How does a small helical protein hold on to a surface that mixes charged and nonpolar groups? This site on a Paenibacillus methylated-DNA--protein-cysteine methyltransferase is ringed by arginines, whose positive tips can pair with acids and whose carbon stems can lie against hydrophobic side chains. Between them sit alanines, a proline, a phenylalanine and small polar groups.

Target sequence: MNAPEAPNRLYWCELSLEDRRMIIAATERGLCFVSLMAEPYEELLAWAGRRLPGVVPAEDPAVMAEYARQIAEYFAEERTAFTVPIDYIGTPFQQSVWKAVAAIPYGEVRSYADIAAAAGSPRAVRAVGAANGANPIPIVVPCHRVIGTNGTLTGYRGGMKLKEKLLTLEGFAGYKAVGHERFRF

Starting binder, 94 residues: SSSSSSSASSSERASFRRRMQEARRRLEAILRRARRLGMEEKIAEAIEDLGIDFIVLEEHFRYGYYDELEELLEAAEEMLDELEAELDAAEAAQ

Predicted complex (target, then binder):
């Protein structure tokens, strides 16, 4: 049996949320990209150039409408789980990590070691951290729900303030801020 | 693919290949030193972790995901540095 066909199309649309402009993108198989950076279209082009060489993004809000709706509902606190299809574009290891991350329920967190075990590579904690940081579909694949072993917030591609904001939105307050007092628990 | 004289991406790929090959040679040397020093069990977990890291590195290299590969390779090189330092300390103590 041959490997699945590479996607032919990359659709995208812009999302305006109260304080953020975002770009989201999908192939014919599902959502594959959510922007986090200040220049969303440049972010999309750089990602697509590396991961889908030769595929030109086509703006199509109609195709993207359900994806955009669910993300807007999440930020409006009207949705706690996503049901849109996801197209995991990455190495087999990256996909195993992102699928494990996708299983973290709203309002919960996991350590990098938890994710390594769930992904079938319990010793690969360092590589899991890198894969979590390389997640092209933040928010929907909830990399912000992965925290350090001691409950500390660790790096997030969209910045630590965004990670903290997303966790707060979800009602999670058990992370450790900078400070040793909480570390002992 | 282009020769190393004609492309930046060909040069980048060759550079990563050389660093990954060197990392493997360093690991083999660490294993030989650990046997000589009776330290195989002491470093066994680190060796196992590095073996898994190399599998992931190879995968990223095959896919051409060089930005993530750089991060992973730097981490592996740091771990090799630490093991070499541990072996150096053990040799100095003998």

All structures and binding effects here are computed, not measured. The binder meets the site with helix 2, helix 3 and the loop between them. Each step mutates the binder and compares the result with the working design, the best so far.

Step 1. What follows from Tyr63 to Phe, Glu68 to Gly and Glu71 to His? Prediction: the variant scores far below the starting design, with no reliable binding geometry. Tyr63 originally lies against target Thr91 and Pro92, Glu68 pairs with target Arg51, and Glu71 rests on target Ala130. Losing a salt bridge and putting flexible glycine into helix 3 could both hurt, but the effects cannot be separated.

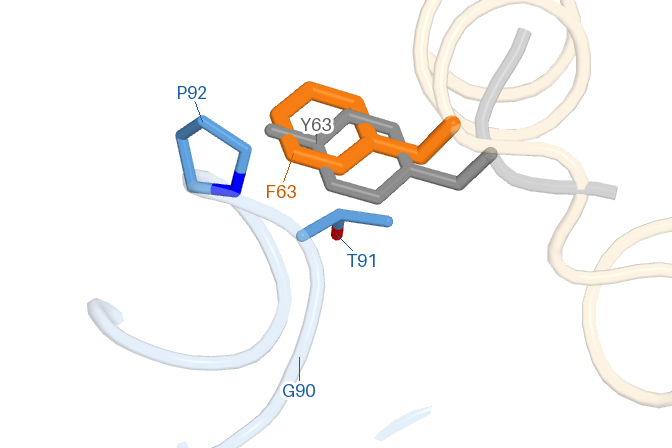
Tyr63 to Phe beside target Gly90, Thr91 and Pro92, with the old side chain gray, the new one orange and target residues blue. Throughout, dashed lines are the polar contacts of just the one model drawn; a bond that most other predictions lack is treated as absent in the text.

Step 2. How do Glu45 to Ala, His60 to Arg and Glu71 to Ala fare? Prediction: affinity falls sharply, and the binder's placement becomes uncertain. In the starting design, His60 hydrogen-bonds to target Gln94, Glu45 grazes target Arg123, and Glu71 meets target Ala130. Removing acids while adding arginine plausibly suits this positive surface poorly.

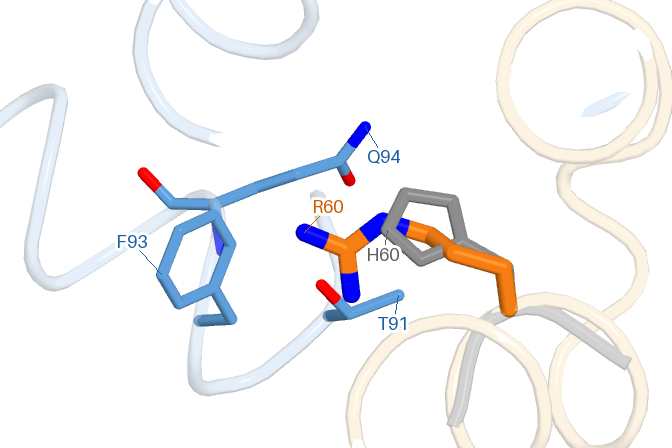
His60 to Arg, overlaid on the earlier pose, near target Thr91, Phe93 and Gln94.

Step 3. What does Tyr65 to Glu do alone? Prediction: it scores far below the working design and yields no dependable complex. From the loop, the tyrosine lies across target Arg51, Gly90, Thr91 and Gln94. Glutamate probably cannot replace that broad, flat surface, even with an arginine nearby.

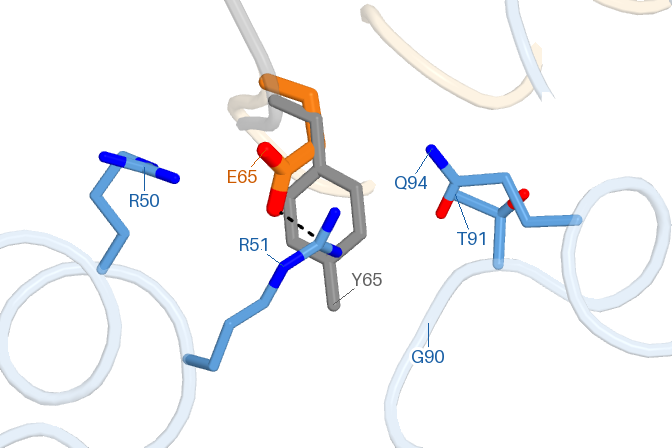
Tyr65 to Glu among target Arg50, Arg51, Gly90, Thr91 and Gln94.

Step 4. What about His60 to Tyr, Glu68 to Asp and Met79 to Phe? Prediction: affinity rises greatly, and this becomes the working design. Tyr60 still leans on target Thr91 and Gln94 but lacks the histidine's hydrogen bond. The shorter Asp68 now bonds to that glutamine and keeps the salt bridge to target Arg51. Phe79 settles against target Arg126, which methionine only brushed, while binder Ala75 loses that contact. Any of these mutations may contribute.

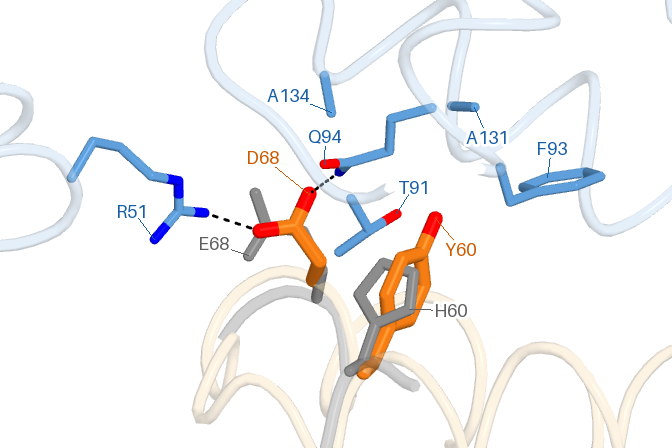
His60 to Tyr and Glu68 to Asp near target Arg51, Thr91, Phe93, Gln94 and Ala134.

Step 5. Where do Leu50 to Met, Asp53 to His and Val56 to Ala lead? Prediction: to a score far below the working design. Position 50 loses its faint contact with target Arg126. His53 lies against that arginine without the aspartate's salt bridge, although binder Glu82 gains one. Ala56 still meets target Phe93 but no longer reaches target Ala127. Poorer charge pairing and filling are plausible causes.

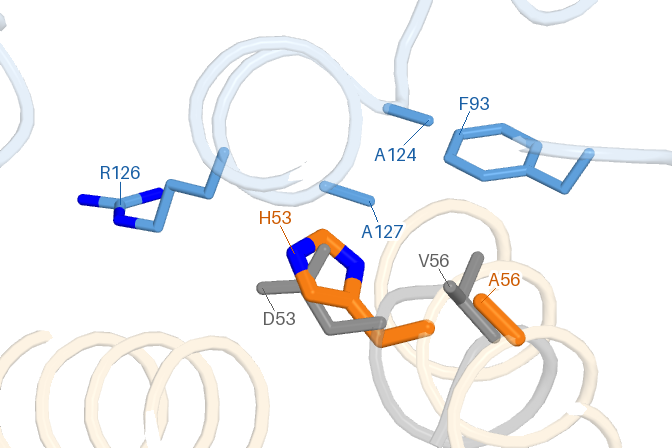
Asp53 to His and Val56 to Ala with target Phe93, Ala124, Arg126 and Ala127.

Step 6. What comes of Asp53 to Ala, Leu72 to Val and Ala75 to Met? Prediction: affinity falls. The binder shifts, and Ala53 gives up the salt bridge to target Arg126. Leu72 covers target Arg126, Ala127 and Ala130, whereas the shorter valine only skims Ala130. Binder Met75 and Asp49 now engage that arginine, apparently without making up the difference.

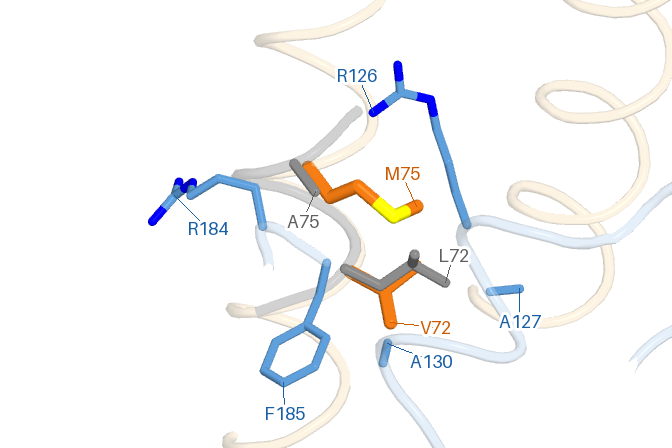
Ala75 to Met and Leu72 to Val near target Arg126, Ala127, Ala130 and Arg184.

Step 7. How does Tyr63 to Asp compare? Prediction: it scores far below the working design, and the docking is unresolved. The tyrosine ring at the end of helix 2 covers target Thr91 and Pro92, a patch that a short, charged group probably fits badly.

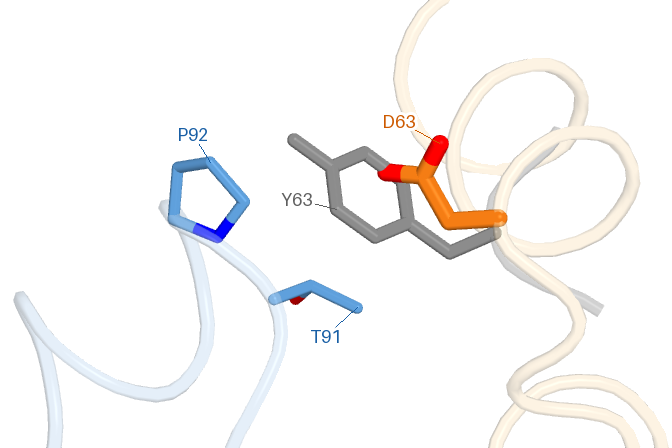
Tyr63 to Asp, overlaid on the earlier pose, beside target Thr91 and Pro92.

Step 8. What happens with Glu48 to Asp, Tyr60 to Asn and Tyr65 to Gln? Prediction: affinity falls steeply, and no trustworthy arrangement emerges. Shortening Glu48 may strain its salt bridge with target Arg123, while both rings around target Thr91 and Gln94 become smaller amides. Step 3 makes position 65 a suspect.

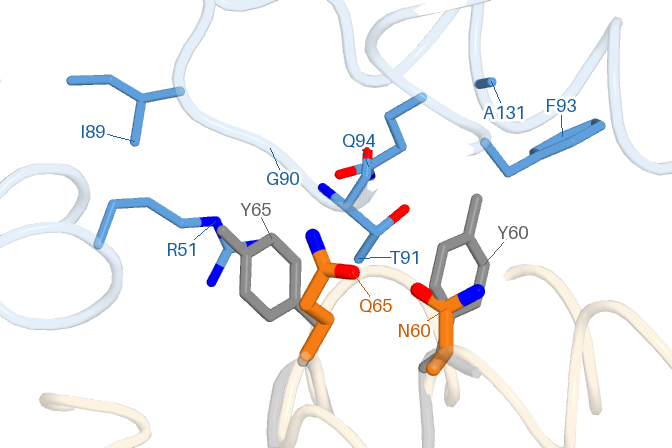
Tyr65 to Gln and Tyr60 to Asn, overlaid on the earlier pose, near target Arg51, Gly90, Thr91 and Gln94.

Step 9. What is the effect of Ile43 to Phe in helix 2? Prediction: the variant scores above the working design and replaces it. Neither side chain makes lasting contact with the target, though binder Ala75 returns to target Arg126. The larger ring might adjust how the helices sit together, but the contacts do not establish a cause.

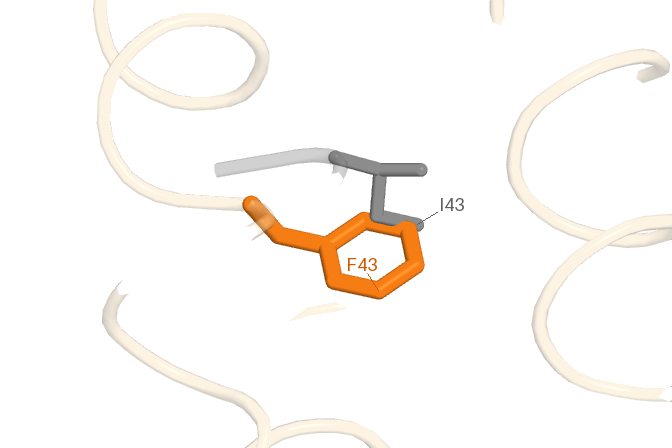
Ile43 to Phe, with no target residue close enough to draw.

Step 10. How do Asp49 to Ile and Val56 to Glu perform? Prediction: affinity falls a long way. Ile49 touches target Arg123 but cannot form the aspartate's salt bridge. Glu56 keeps target Phe93 and loses target Ala127, placing a charge on a nonpolar patch. Binder Glu59 also loses its hydrogen bond to the target Phe93 backbone, and binder Tyr65 and Leu72 lose contacts, suggesting wider disruption.

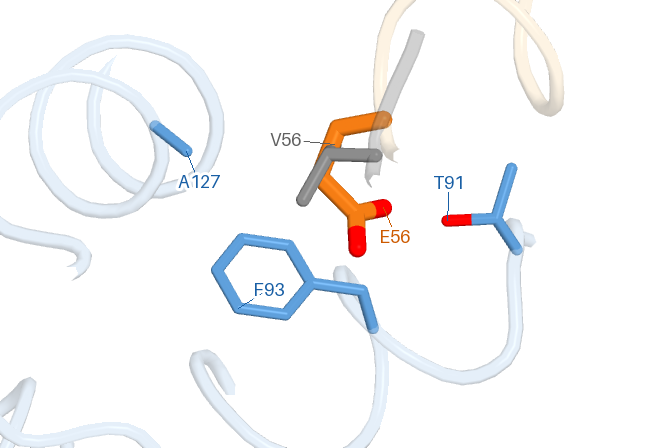
Val56 to Glu beside target Thr91, Phe93 and Ala127.

Step 11. What do Val56 to Ile and Glu59 to Met bring? Prediction: a score far below the working design, with the binding mode in doubt. Glu59 hydrogen-bonds to target Thr91 and the target Phe93 backbone, which methionine is poorly equipped to do. Isoleucine might also crowd the valine's place against target Phe93 and Ala127.

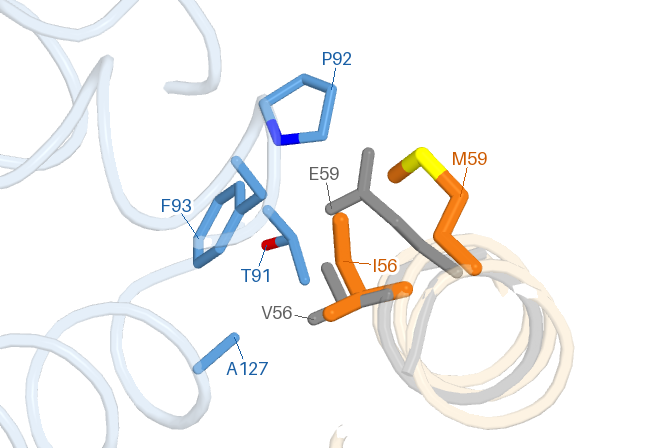
Glu59 to Met and Val56 to Ile, overlaid on the earlier pose, with target Thr91, Pro92, Phe93 and Ala127.

Step 12. And Asp49 to Glu, Glu59 to Leu and Phe79 to Val? Prediction: affinity again falls heavily, without a credible bound structure. Position 49 keeps the charge that pairs with target Arg123, but leucine cannot supply Glu59's hydrogen bonds, and valine offers target Arg126 less surface than Phe79. Losing Glu59 is common to this step and the previous one, though never tested alone.

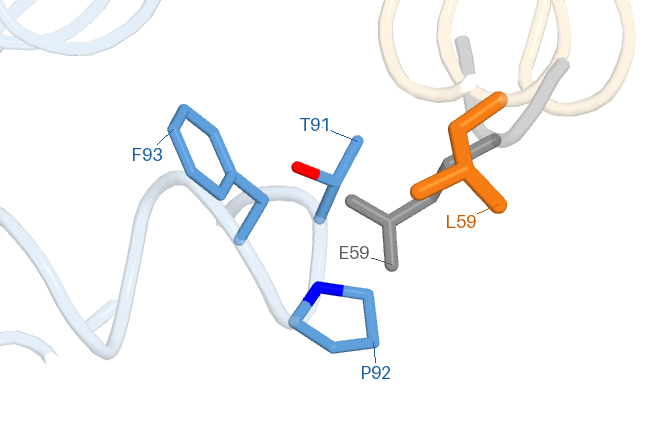
Glu59 to Leu near target Thr91, Pro92 and Phe93.

Step 13. What results from Asp49 to Arg and Leu50 to Asp? Prediction: the pair scores far below the working design. Arg49 abandons the salt bridge to target Arg123, perhaps repelled by like charge. Position 50 turns a glancing contact with target Arg126 into a hydrogen bond involving backbone, but binder Asp53 loses its salt bridge there and binder Ile52 leaves target Ala124.

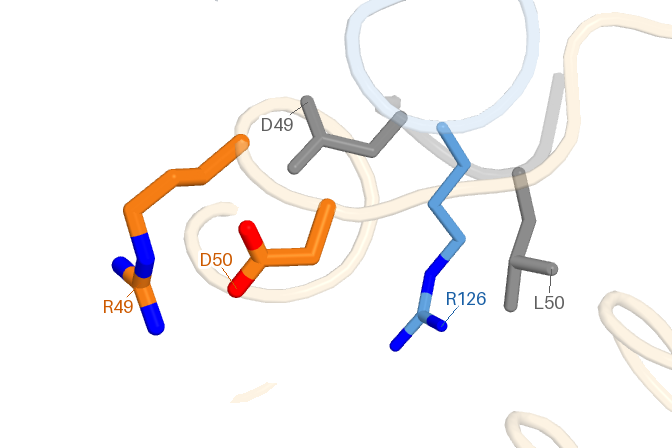
Asp49 to Arg and Leu50 to Asp near target Arg126, with the old binder overlaid on the new pose.

Step 14. How do Asp49 to Asn and Tyr65 to Phe compare? Prediction: affinity is about unchanged, and the working design stays. Asn49 trades the salt bridge for light contact with target Arg123 and Arg126, so that bridge seems dispensable. Phe65 loses target Gln94 but still covers target Arg51, Gly90 and Thr91. Alongside steps 3 and 8, this suggests the ring matters more than its hydroxyl.

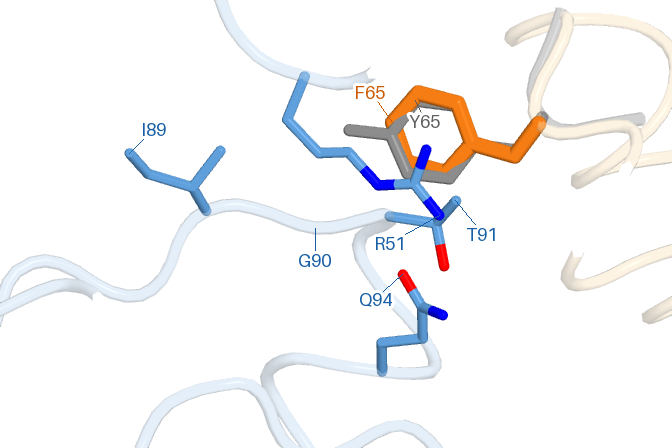
Tyr65 to Phe among target Arg51, Ile89, Gly90, Thr91 and Gln94.

Step 15. What follows Ser5 to Gly and Tyr60 to Leu? Prediction: affinity rises, making this the working design. Position 5, near the chain's start, has no lasting target contact before or after. Leu60 touches target Thr91 and Gln94 more lightly than tyrosine, and binder Tyr65 loses that glutamine. Binder Glu12 gains a salt bridge to target Arg50, which may help, but neither mutation can be credited individually.

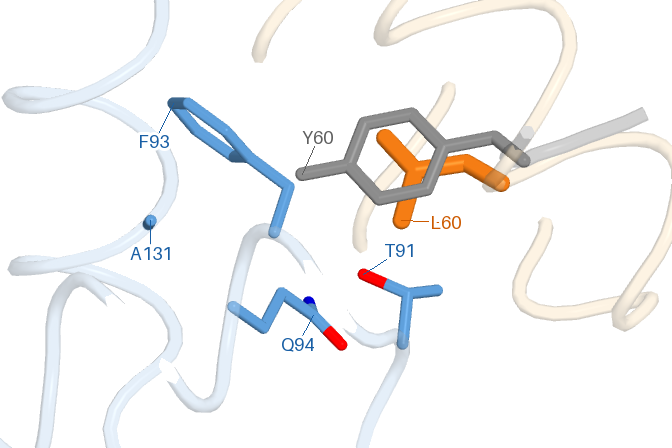
Tyr60 to Leu near target Thr91, Phe93, Gln94 and Ala131.

Step 16. What do Leu31 to Ala and Ile52 to Val change? Prediction: the variant scores about level with the working design, which is retained. Position 31 in helix 1 remains off the interface, and Val52 meets target Arg123 and Ala124 just as isoleucine does. Binder Glu12 loses its bridge to target Arg50 and binder Glu45 stops leaning on target Arg123, so those contacts may matter little.

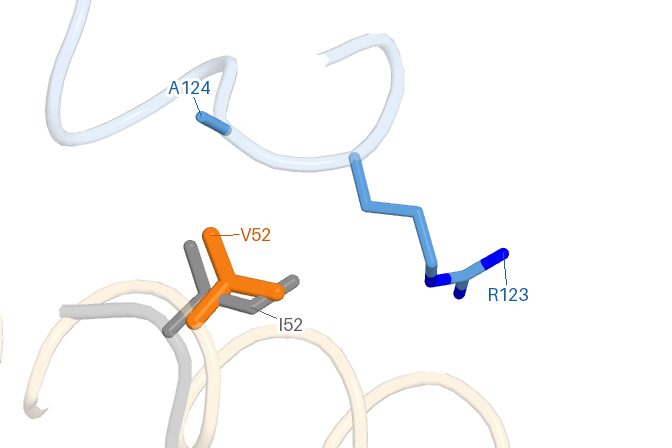
Ile52 to Val beside target Arg123 and Ala124.

The best design is the one from step 15, carrying Gly5, Phe43, Leu60, Asp68 and Phe79. Its predicted affinity is far above the start's, and its interface is modelled with confidence.

Final binder: SSSSGSSASSSERASFRRRMQEARRRLEAILRRARRLGMEEKFAEAIEDLGIDFIVLEELFRYGYYDDLEELLEAAEEFLDELEAELDAAEAAQ

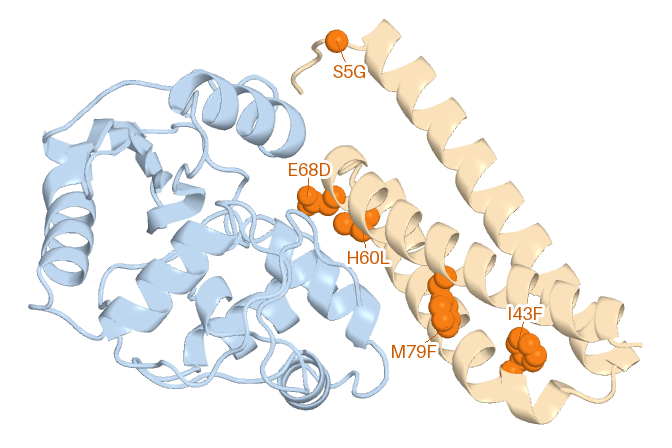
The final complex, with the target pale blue, the binder pale orange and side chains that differ from the start as orange spheres.

What does this target want? The predictions favor rings at binder positions 63 and 65, covering the target's Gly90 to Pro92 stretch, with Tyr or Phe acceptable at 65. They favor keeping Glu59 for hydrogen bonds to target Thr91 and the Phe93 backbone, and hydrophobic Val56 and Leu72 over target Ala127, although these were only changed in combinations. Binder position 52 accepts Ile or Val, position 60 needs no ring, and Phe43 helps from outside the interface.

Around this center, the favored design sets acids against target arginines: Glu45, Glu48 and Asp49 at Arg123, Asp53 at Arg126, Asp67 and Asp68 at Arg50 and Arg51, and Glu74 and Glu78 at Arg182 and Arg184. Binder Asp68 also bonds to target Gln94, and binder Phe79 lies against target Arg126. The predictions argue most directly against replacing the binder's rings at 63 or 65 with acids, and more tentatively against adding arginines, removing Asp53, making position 59 hydrophobic or putting a charge at 56.